# Redesigning a minibinder against a carbonic anhydrase

The binder covers a patch of short helices, strands and connecting loops on carbonic anhydrase from Candidatus Nealsonbacteria bacterium. Every structure and binding outcome here is a computed estimate, and none has been measured.

Target: MEHHCKAFILHCMDFRLGKPIKELLERQGALGDCDIVSVAGGVKSLLSPKSSSDRAFILSQIDISVNLHRISEIILSNHTDCGAYGGSSKFDSFKKECEFHASEMKKAKEIILSKYPQLKVKMILGKIFPSGQVQFEEIG

Starting binder, 89 residues: GLLLRYSRKRLRRLLRRSGQYERLKRRFPDFQLEKDLEEVLQILEEQAEQQGQQQGQEQEEEEDNEEEVRRVGLPLADAFYMYYYNKDQ

Co-folded model of the target and the binder:
Amino acid sequence: MEHHCKAFILHCMDFRLGKPIKELLERQGALGDCDIVSVAGGVKSLLSPKSSSDRAFILSQIDISVNLHRISEIILSNHTDCGAYGGSSKFDSFKKECEFHASEMKKAKEIILSKYPQLKVKMILGKIFPSGQVQFEEIG
Amino acid sequence: GLLLRYSRKRLRRLLRRSGQYERLKRRFPDFQLEKDLEEVLQILEEQAEQQGQQQGQEQEEEEDNEEEVRRVGLPLADAFYMYYYNKDQ
């Protein structure tokens, strides 16, 4: 029971997400019961990292959570207006931006399940607003 | 809510001073402040009605300070973003 937790979350390091992610985890009953990994681009770190060593590092963190903390769930959370993907201006519409990030999270989910088929994988899109408010939507 | 206490003239001014008018124009090519503000305000009025909220009296014109520009301009921008996000569905 020592060093066990329910979940692992991978989300972007974007400064607008710190408090909103903690609030999301609290609402899900996972704050204090979830390993938190915050990196530039969120799932981009698994799909198209700047180097293979960056991908390997993220995977090693998941390995620790699975093997030491005995997690049963991974949460993937990309967000709109992500600088690592060039921001919201790269998309013709909000719908296309959301579909793109949903597709990215689905690709990352397949990578994770190929290695850890026993895990549940949630995909949660963070929609960032001008005020700094963030609305979260679970995908799928 | 807070936004319904402000005159349309003041809301437009606060939106412009917050820099959000220019950002809305860039993000949403069909954005028209005068027309869309009426739609946004109607949506906000309907939401306040469902929550049982009563609106206070509209305040008279006052000099806008930096805190008020942020406190009003940003939530107003959020409301425009939400309006356009729902139209995109």

Substitutions are always in the binder, and target residues are marked as such. Each mutant is built on and compared with the parent, the best design so far.

## Q20R + Y85L

Q: What follows from adding a charge in helix 2 and removing a ring from helix 4?

A: The mutant is predicted to bind far worse and is dropped. Q20 only grazes target P130, whereas Y85 lies against target F94 and F129. Leucine may cover these rings poorly, but without a reliable modelled complex, neither substitution can be singled out.

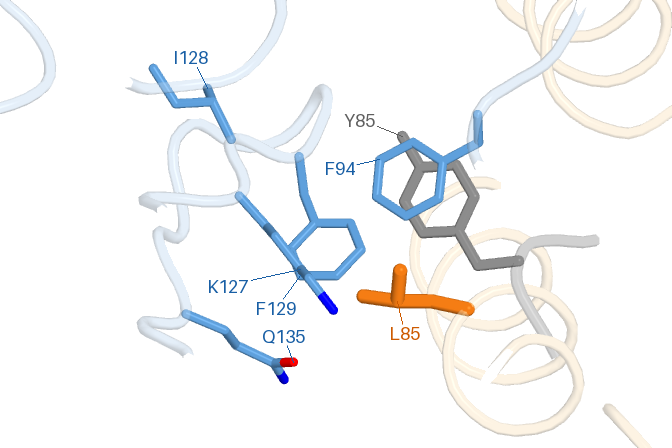
Y85L near target F94 and F129, with the old side chain gray, the new one orange and target residues blue. Throughout, dashed lines are the polar contacts of just the one model drawn; the text counts only contacts that most of the models share.

## R27K + D78Y + Y81L

Q: How does the binder respond when lysine, tyrosine and leucine replace three contact residues?

A: The modelled interface deteriorates sharply, so the parent stays. R27 forms a salt bridge with target E97, D78 hydrogen-bonds to target S131, and Y81 rests on target F129 and P130. The mutant's placement is uncertain, though bulky tyrosine probably cannot reproduce aspartate's bonds.

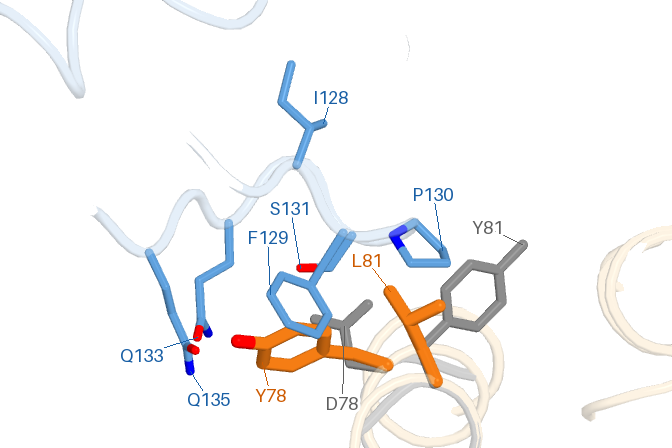
D78Y and Y81L near target F129, P130 and S131, with the mutant laid onto the parent's pose.

## Q20E + L74M + Y81F

Q: What do three chemically modest substitutions do?

A: Predicted binding is far worse, and all three are discarded. L74 touches target S131, and phenylalanine keeps the ring that Y81 sets against target F129 and P130. No dependable arrangement emerges, and the old contacts do not explain why.

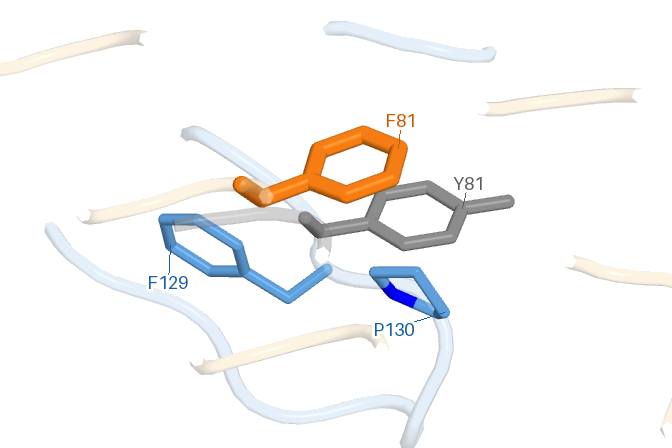
Y81F beside target F129 and P130.

## R27L + L74P + M82D

Q: What comes of moving charge from helix 2 to helix 4 while adding a proline?

A: This mutant is predicted to bind worse and is set aside. The binder shifts: L27 trades the salt bridge for a backbone hydrogen bond with target F94, and P74 touches target P130 and S131. D82 bonds to target Q135, but positions 82 and 85 both leave target F129. Uncovering that ring may contribute to the loss.

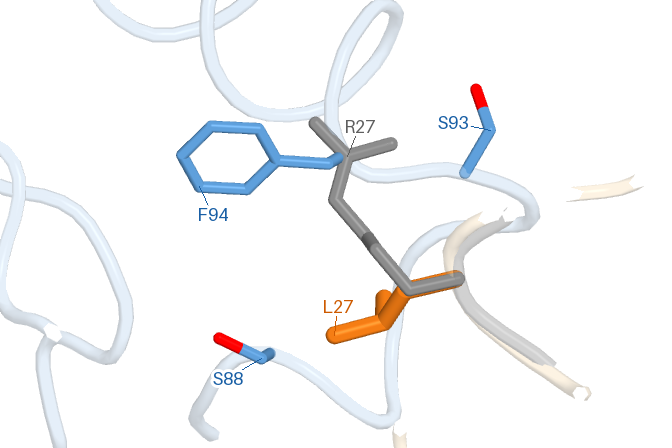
R27L near target S88, S93 and F94, with the old binder laid onto the new pose.

## R27Q + Y85E

Q: What happens with a neutral amide at 27 and an acid at 85?

A: The modelled interface improves, making this the new parent. Q27 gives up target E97 to lie against target F94 and bond to it backbone to backbone. E85 exchanges aromatic packing for a salt bridge with target K127, despite nearby target E137. Binder Q20, R26 and F28 settle onto target P130, S89 and F94, respectively. This broader contact may explain the gain, which belongs to the pair.

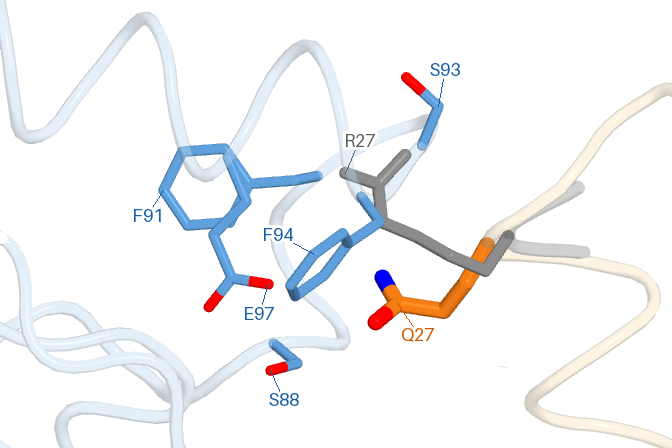
R27Q near target S93, F94 and E97, with the old binder laid onto the new pose.

## L74N + Y81W

Q: How do a polar residue at 74 and a larger ring at 81 fare?

A: They are predicted to bind much worse and are not kept. L74 packs against target P130 and S131, and Y81 against target F94, F129 and P130. Asparagine offers less nonpolar surface and tryptophan may crowd the site, but the model cannot place the mutant convincingly.

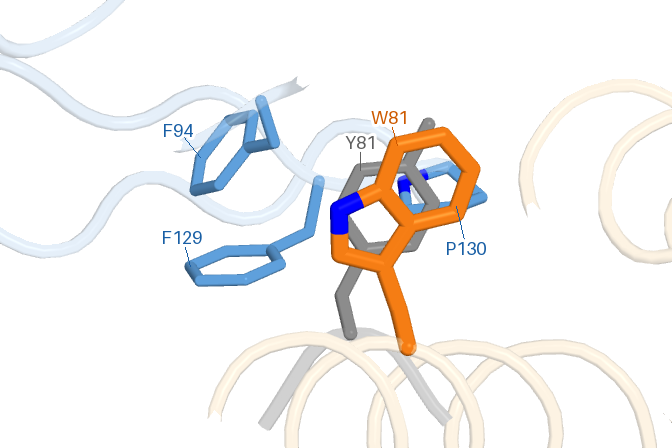
Y81W beside target F94, F129 and P130.

## Q32N + E85Y

Q: What is the effect of shortening a loop residue and restoring tyrosine at 85?

A: Predicted binding is essentially unchanged, so the parent remains. Neither residue at 32 holds a steady contact. Y85 replaces the salt bridge with packing on target F94, C98, K127 and E137, also hydrogen-bonding to the last. Binder R26 leaves target S89, and the gains and losses seem to cancel.

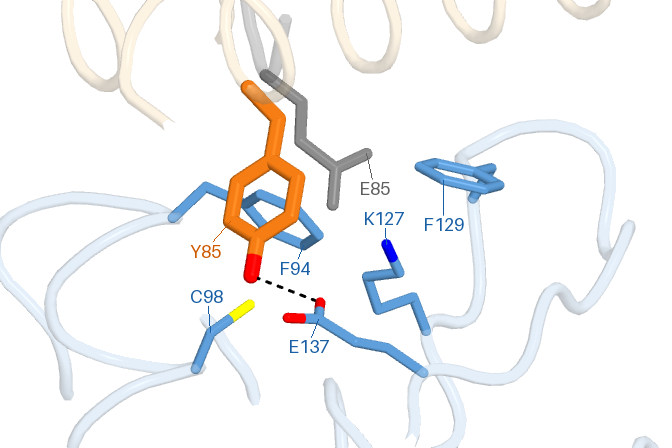
E85Y among target F94, C98, K127 and E137.

## R26Y + L33G + L74R

Q: What results from a ring at 26, glycine at 33 and a charge at 74?

A: The modelled interface deteriorates severely, and the mutant is discarded without a trustworthy pose. R26 and L74 touch the target in the parent, while L33 has no lasting contact. Glycine could weaken helix 3, so the cause may lie within the binder.

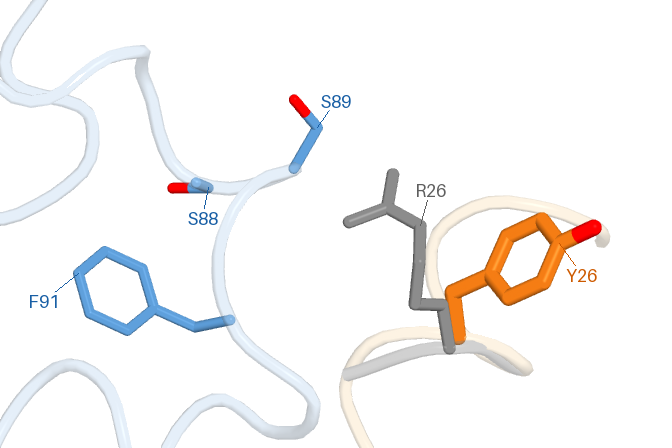
R26Y near target S88, S89 and F91, with the mutant laid onto the parent's pose.

## Q20L + P75A

Q: What do leucine and alanine do beside the target's proline-serine loop?

A: The pair is predicted to bind far worse and goes no further. Q20 rests on target P130, and P75 merely brushes target S131. Losing proline might alter the shape of helix 4, but no clear binding mode is found to support that.

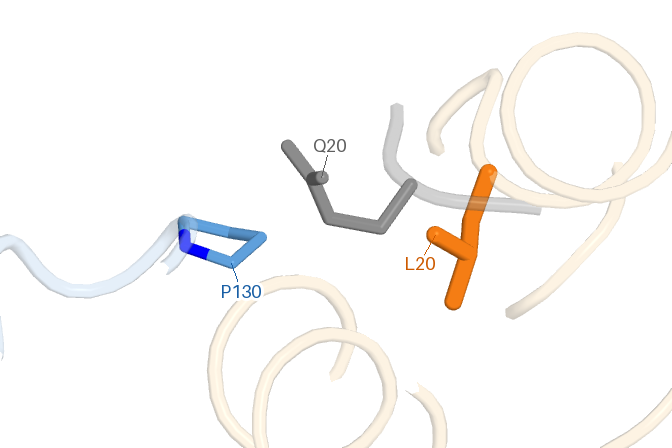
Q20L beside target P130.

## Q27I + F28I

Q: How do neighboring isoleucines behave at the end of helix 2?

A: The modelled interface deteriorates, leaving the parent in place. Both positions lose target F94, including the backbone bond from 27. I27 only skims target D92 and S93, and I28 has no steady partner. Branching next to the backbone may hinder a close approach.

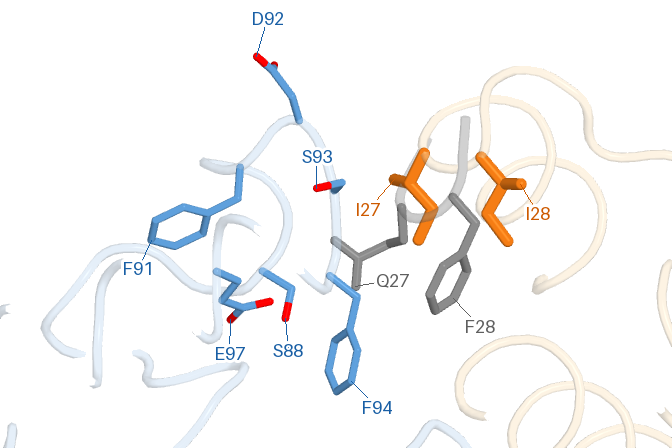
Q27I and F28I near target D92, S93 and F94.

## Q27L + E85V

Q: What happens when both 27 and 85 become aliphatic?

A: The mutant is predicted to bind about as well and is not adopted. L27 keeps the backbone bond and packs against target S88, S93 and F94. V85 touches target F94 but forfeits the salt bridge, and binder D78 loses a hydrogen bond to target Q133. Added packing perhaps offsets the lost polar contacts.

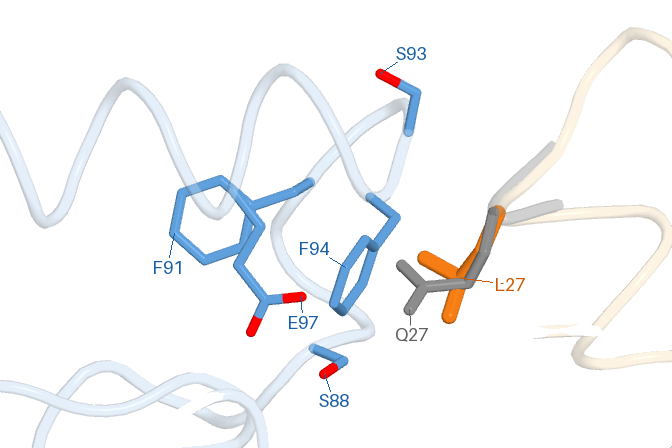
Q27L beside target S88, S93 and F94.

## R26K + Q27Y + E85Y

Q: What do tyrosines at both positions do alongside lysine at 26?

A: This combination is predicted to bind better and becomes the parent. K26 hydrogen-bonds to the backbone of target S89. Y27 keeps the backbone bond, covers target S88, S93 and F94, and hydrogen-bonds to target E97. Y85 gives up the salt bridge, packs on target F94, K127, I128 and F129, and hydrogen-bonds to target K127 and I128. Since E85Y with Q32N was neutral, the gain probably involves helix 2.

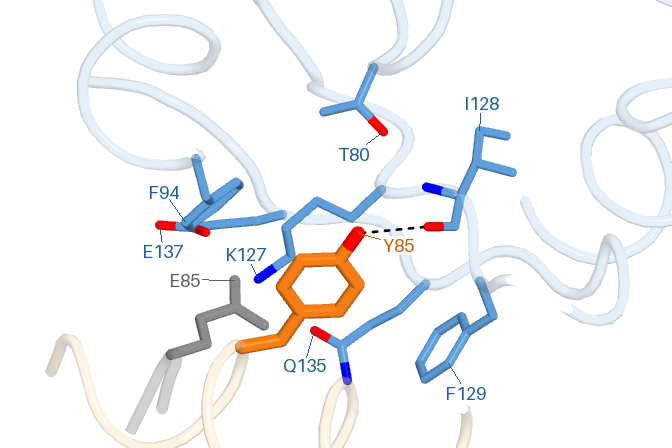
E85Y among target F94, K127, I128 and F129.

## F28L + D88E

Q: What follows from leucine at 28 and a longer acid at 88?

A: Predicted binding is worse, so neither is retained. L28 hardly reaches target F94, where F28 packs, and E88 only grazes target K95. Binder Y85 moves from target I128 toward target C98 and E137. As with isoleucine, the result suggests that an aliphatic chain replaces this ring poorly.

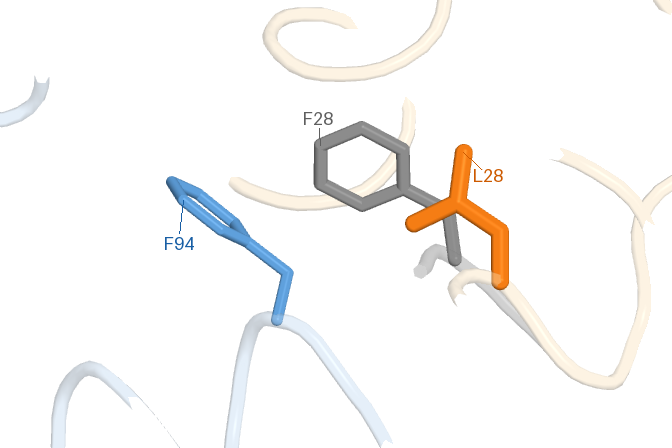
F28L beside target F94.

## F28M + D78R + Y85H

Q: How does the binder respond to two ring replacements and a charge reversal?

A: The modelled interface deteriorates greatly, and the parent stands. F28 and Y85 both contact target F94, while D78 hydrogen-bonds to target S131 and Q133. Long, positive arginine is unlikely to mimic aspartate, but the mutant's contacts cannot be reliably assigned.

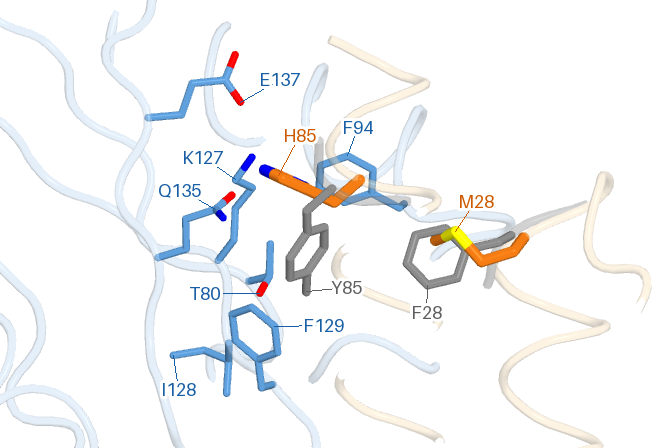
Y85H and F28M near target F94, K127 and F129, with the mutant laid onto the parent's pose.

## P29Q + L74G + D78N

Q: What do glutamine in the loop and glycine and asparagine in helix 4 bring?

A: Binding is predicted to be far worse, with no credible pose, and the mutant is dropped. P29 lies against target S93. Glycine removes the side chain that meets target P130 and S131, and asparagine may weaken the hydrogen bonds at 78. Any of these could matter.

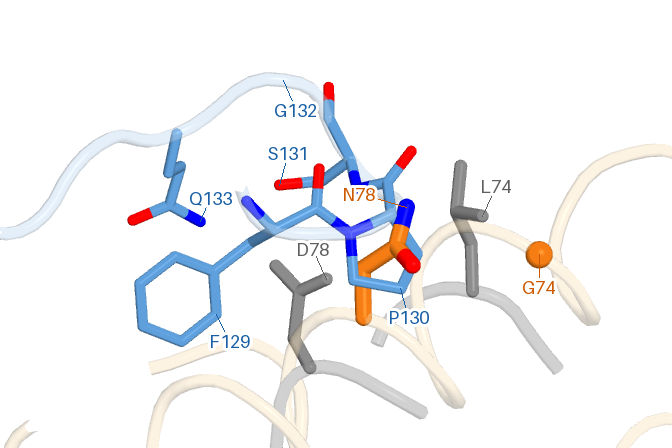
D78N and L74G near target P130, S131 and Q133, with the mutant laid onto the parent's pose.

## K26G + Y81F + D88S

Q: What happens when three side chains are trimmed?

A: The modelled interface deteriorates steeply, and the parent is kept. K26 bonds to target S89, Y81 covers target F129 and P130, and D88 has no stable partner. Both Y81F mutants lack a reliable pose, hinting that the hydroxyl matters, although each carries other substitutions.

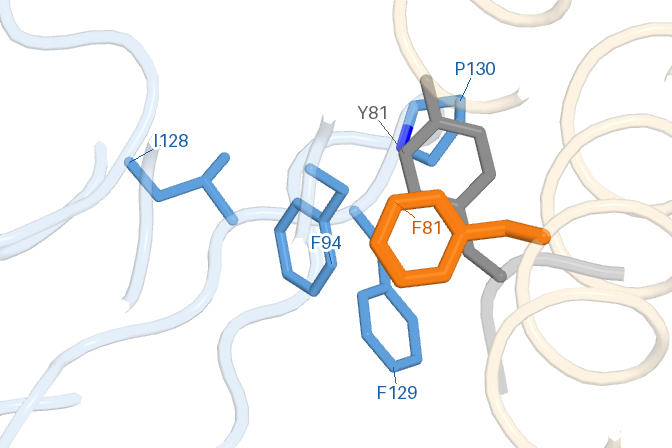
Y81F near target F94, F129 and P130.

## The final design

The best design is the R26K + Q27Y + E85Y mutant. Because position 85 returns to tyrosine, it differs from the start only by R26K + R27Y, yet it is predicted to bind far better, with a confidently modelled interface.

Final binder: GLLLRYSRKRLRRLLRRSGQYERLKKYFPDFQLEKDLEEVLQILEEQAEQQGQQQGQEQEEEEDNEEEVRRVGLPLADAFYMYYYNKDQ

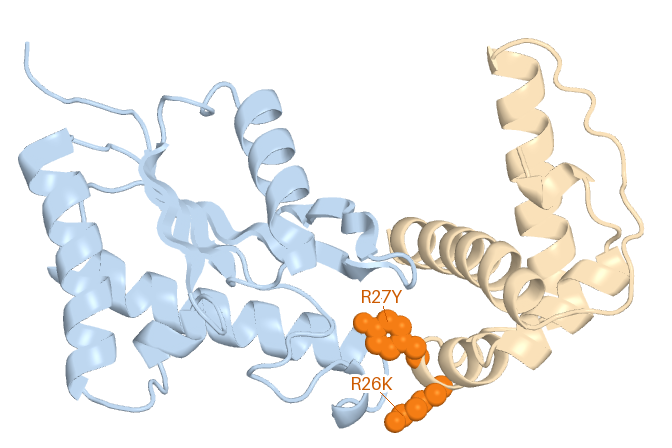
The final complex, with the target pale blue, the binder pale orange and side chains that differ from the start as orange spheres.

## What this target wants

The predictions favor covering two neighboring surfaces. Around target F94, they favor tyrosine at binder position 27, which combines packing with hydrogen bonding, supported by phenylalanine at 28 and lysine at 26. The starting salt bridge to target E97 appears dispensable.

Along target F129, P130 and S131, they favor keeping the binder's nonpolar L74 and M82, aromatic Y81, and D78 as a short hydrogen-bond acceptor. Position 85 is more permissive: tyrosine spans both surfaces, but glutamate and valine also appear in competitive designs.

The predictions argue against aliphatic residues at 28, losing close backbone contact with target F94, and replacing L74, D78 or Y81. Because every mutant combines substitutions, these preferences remain inferences about individual positions.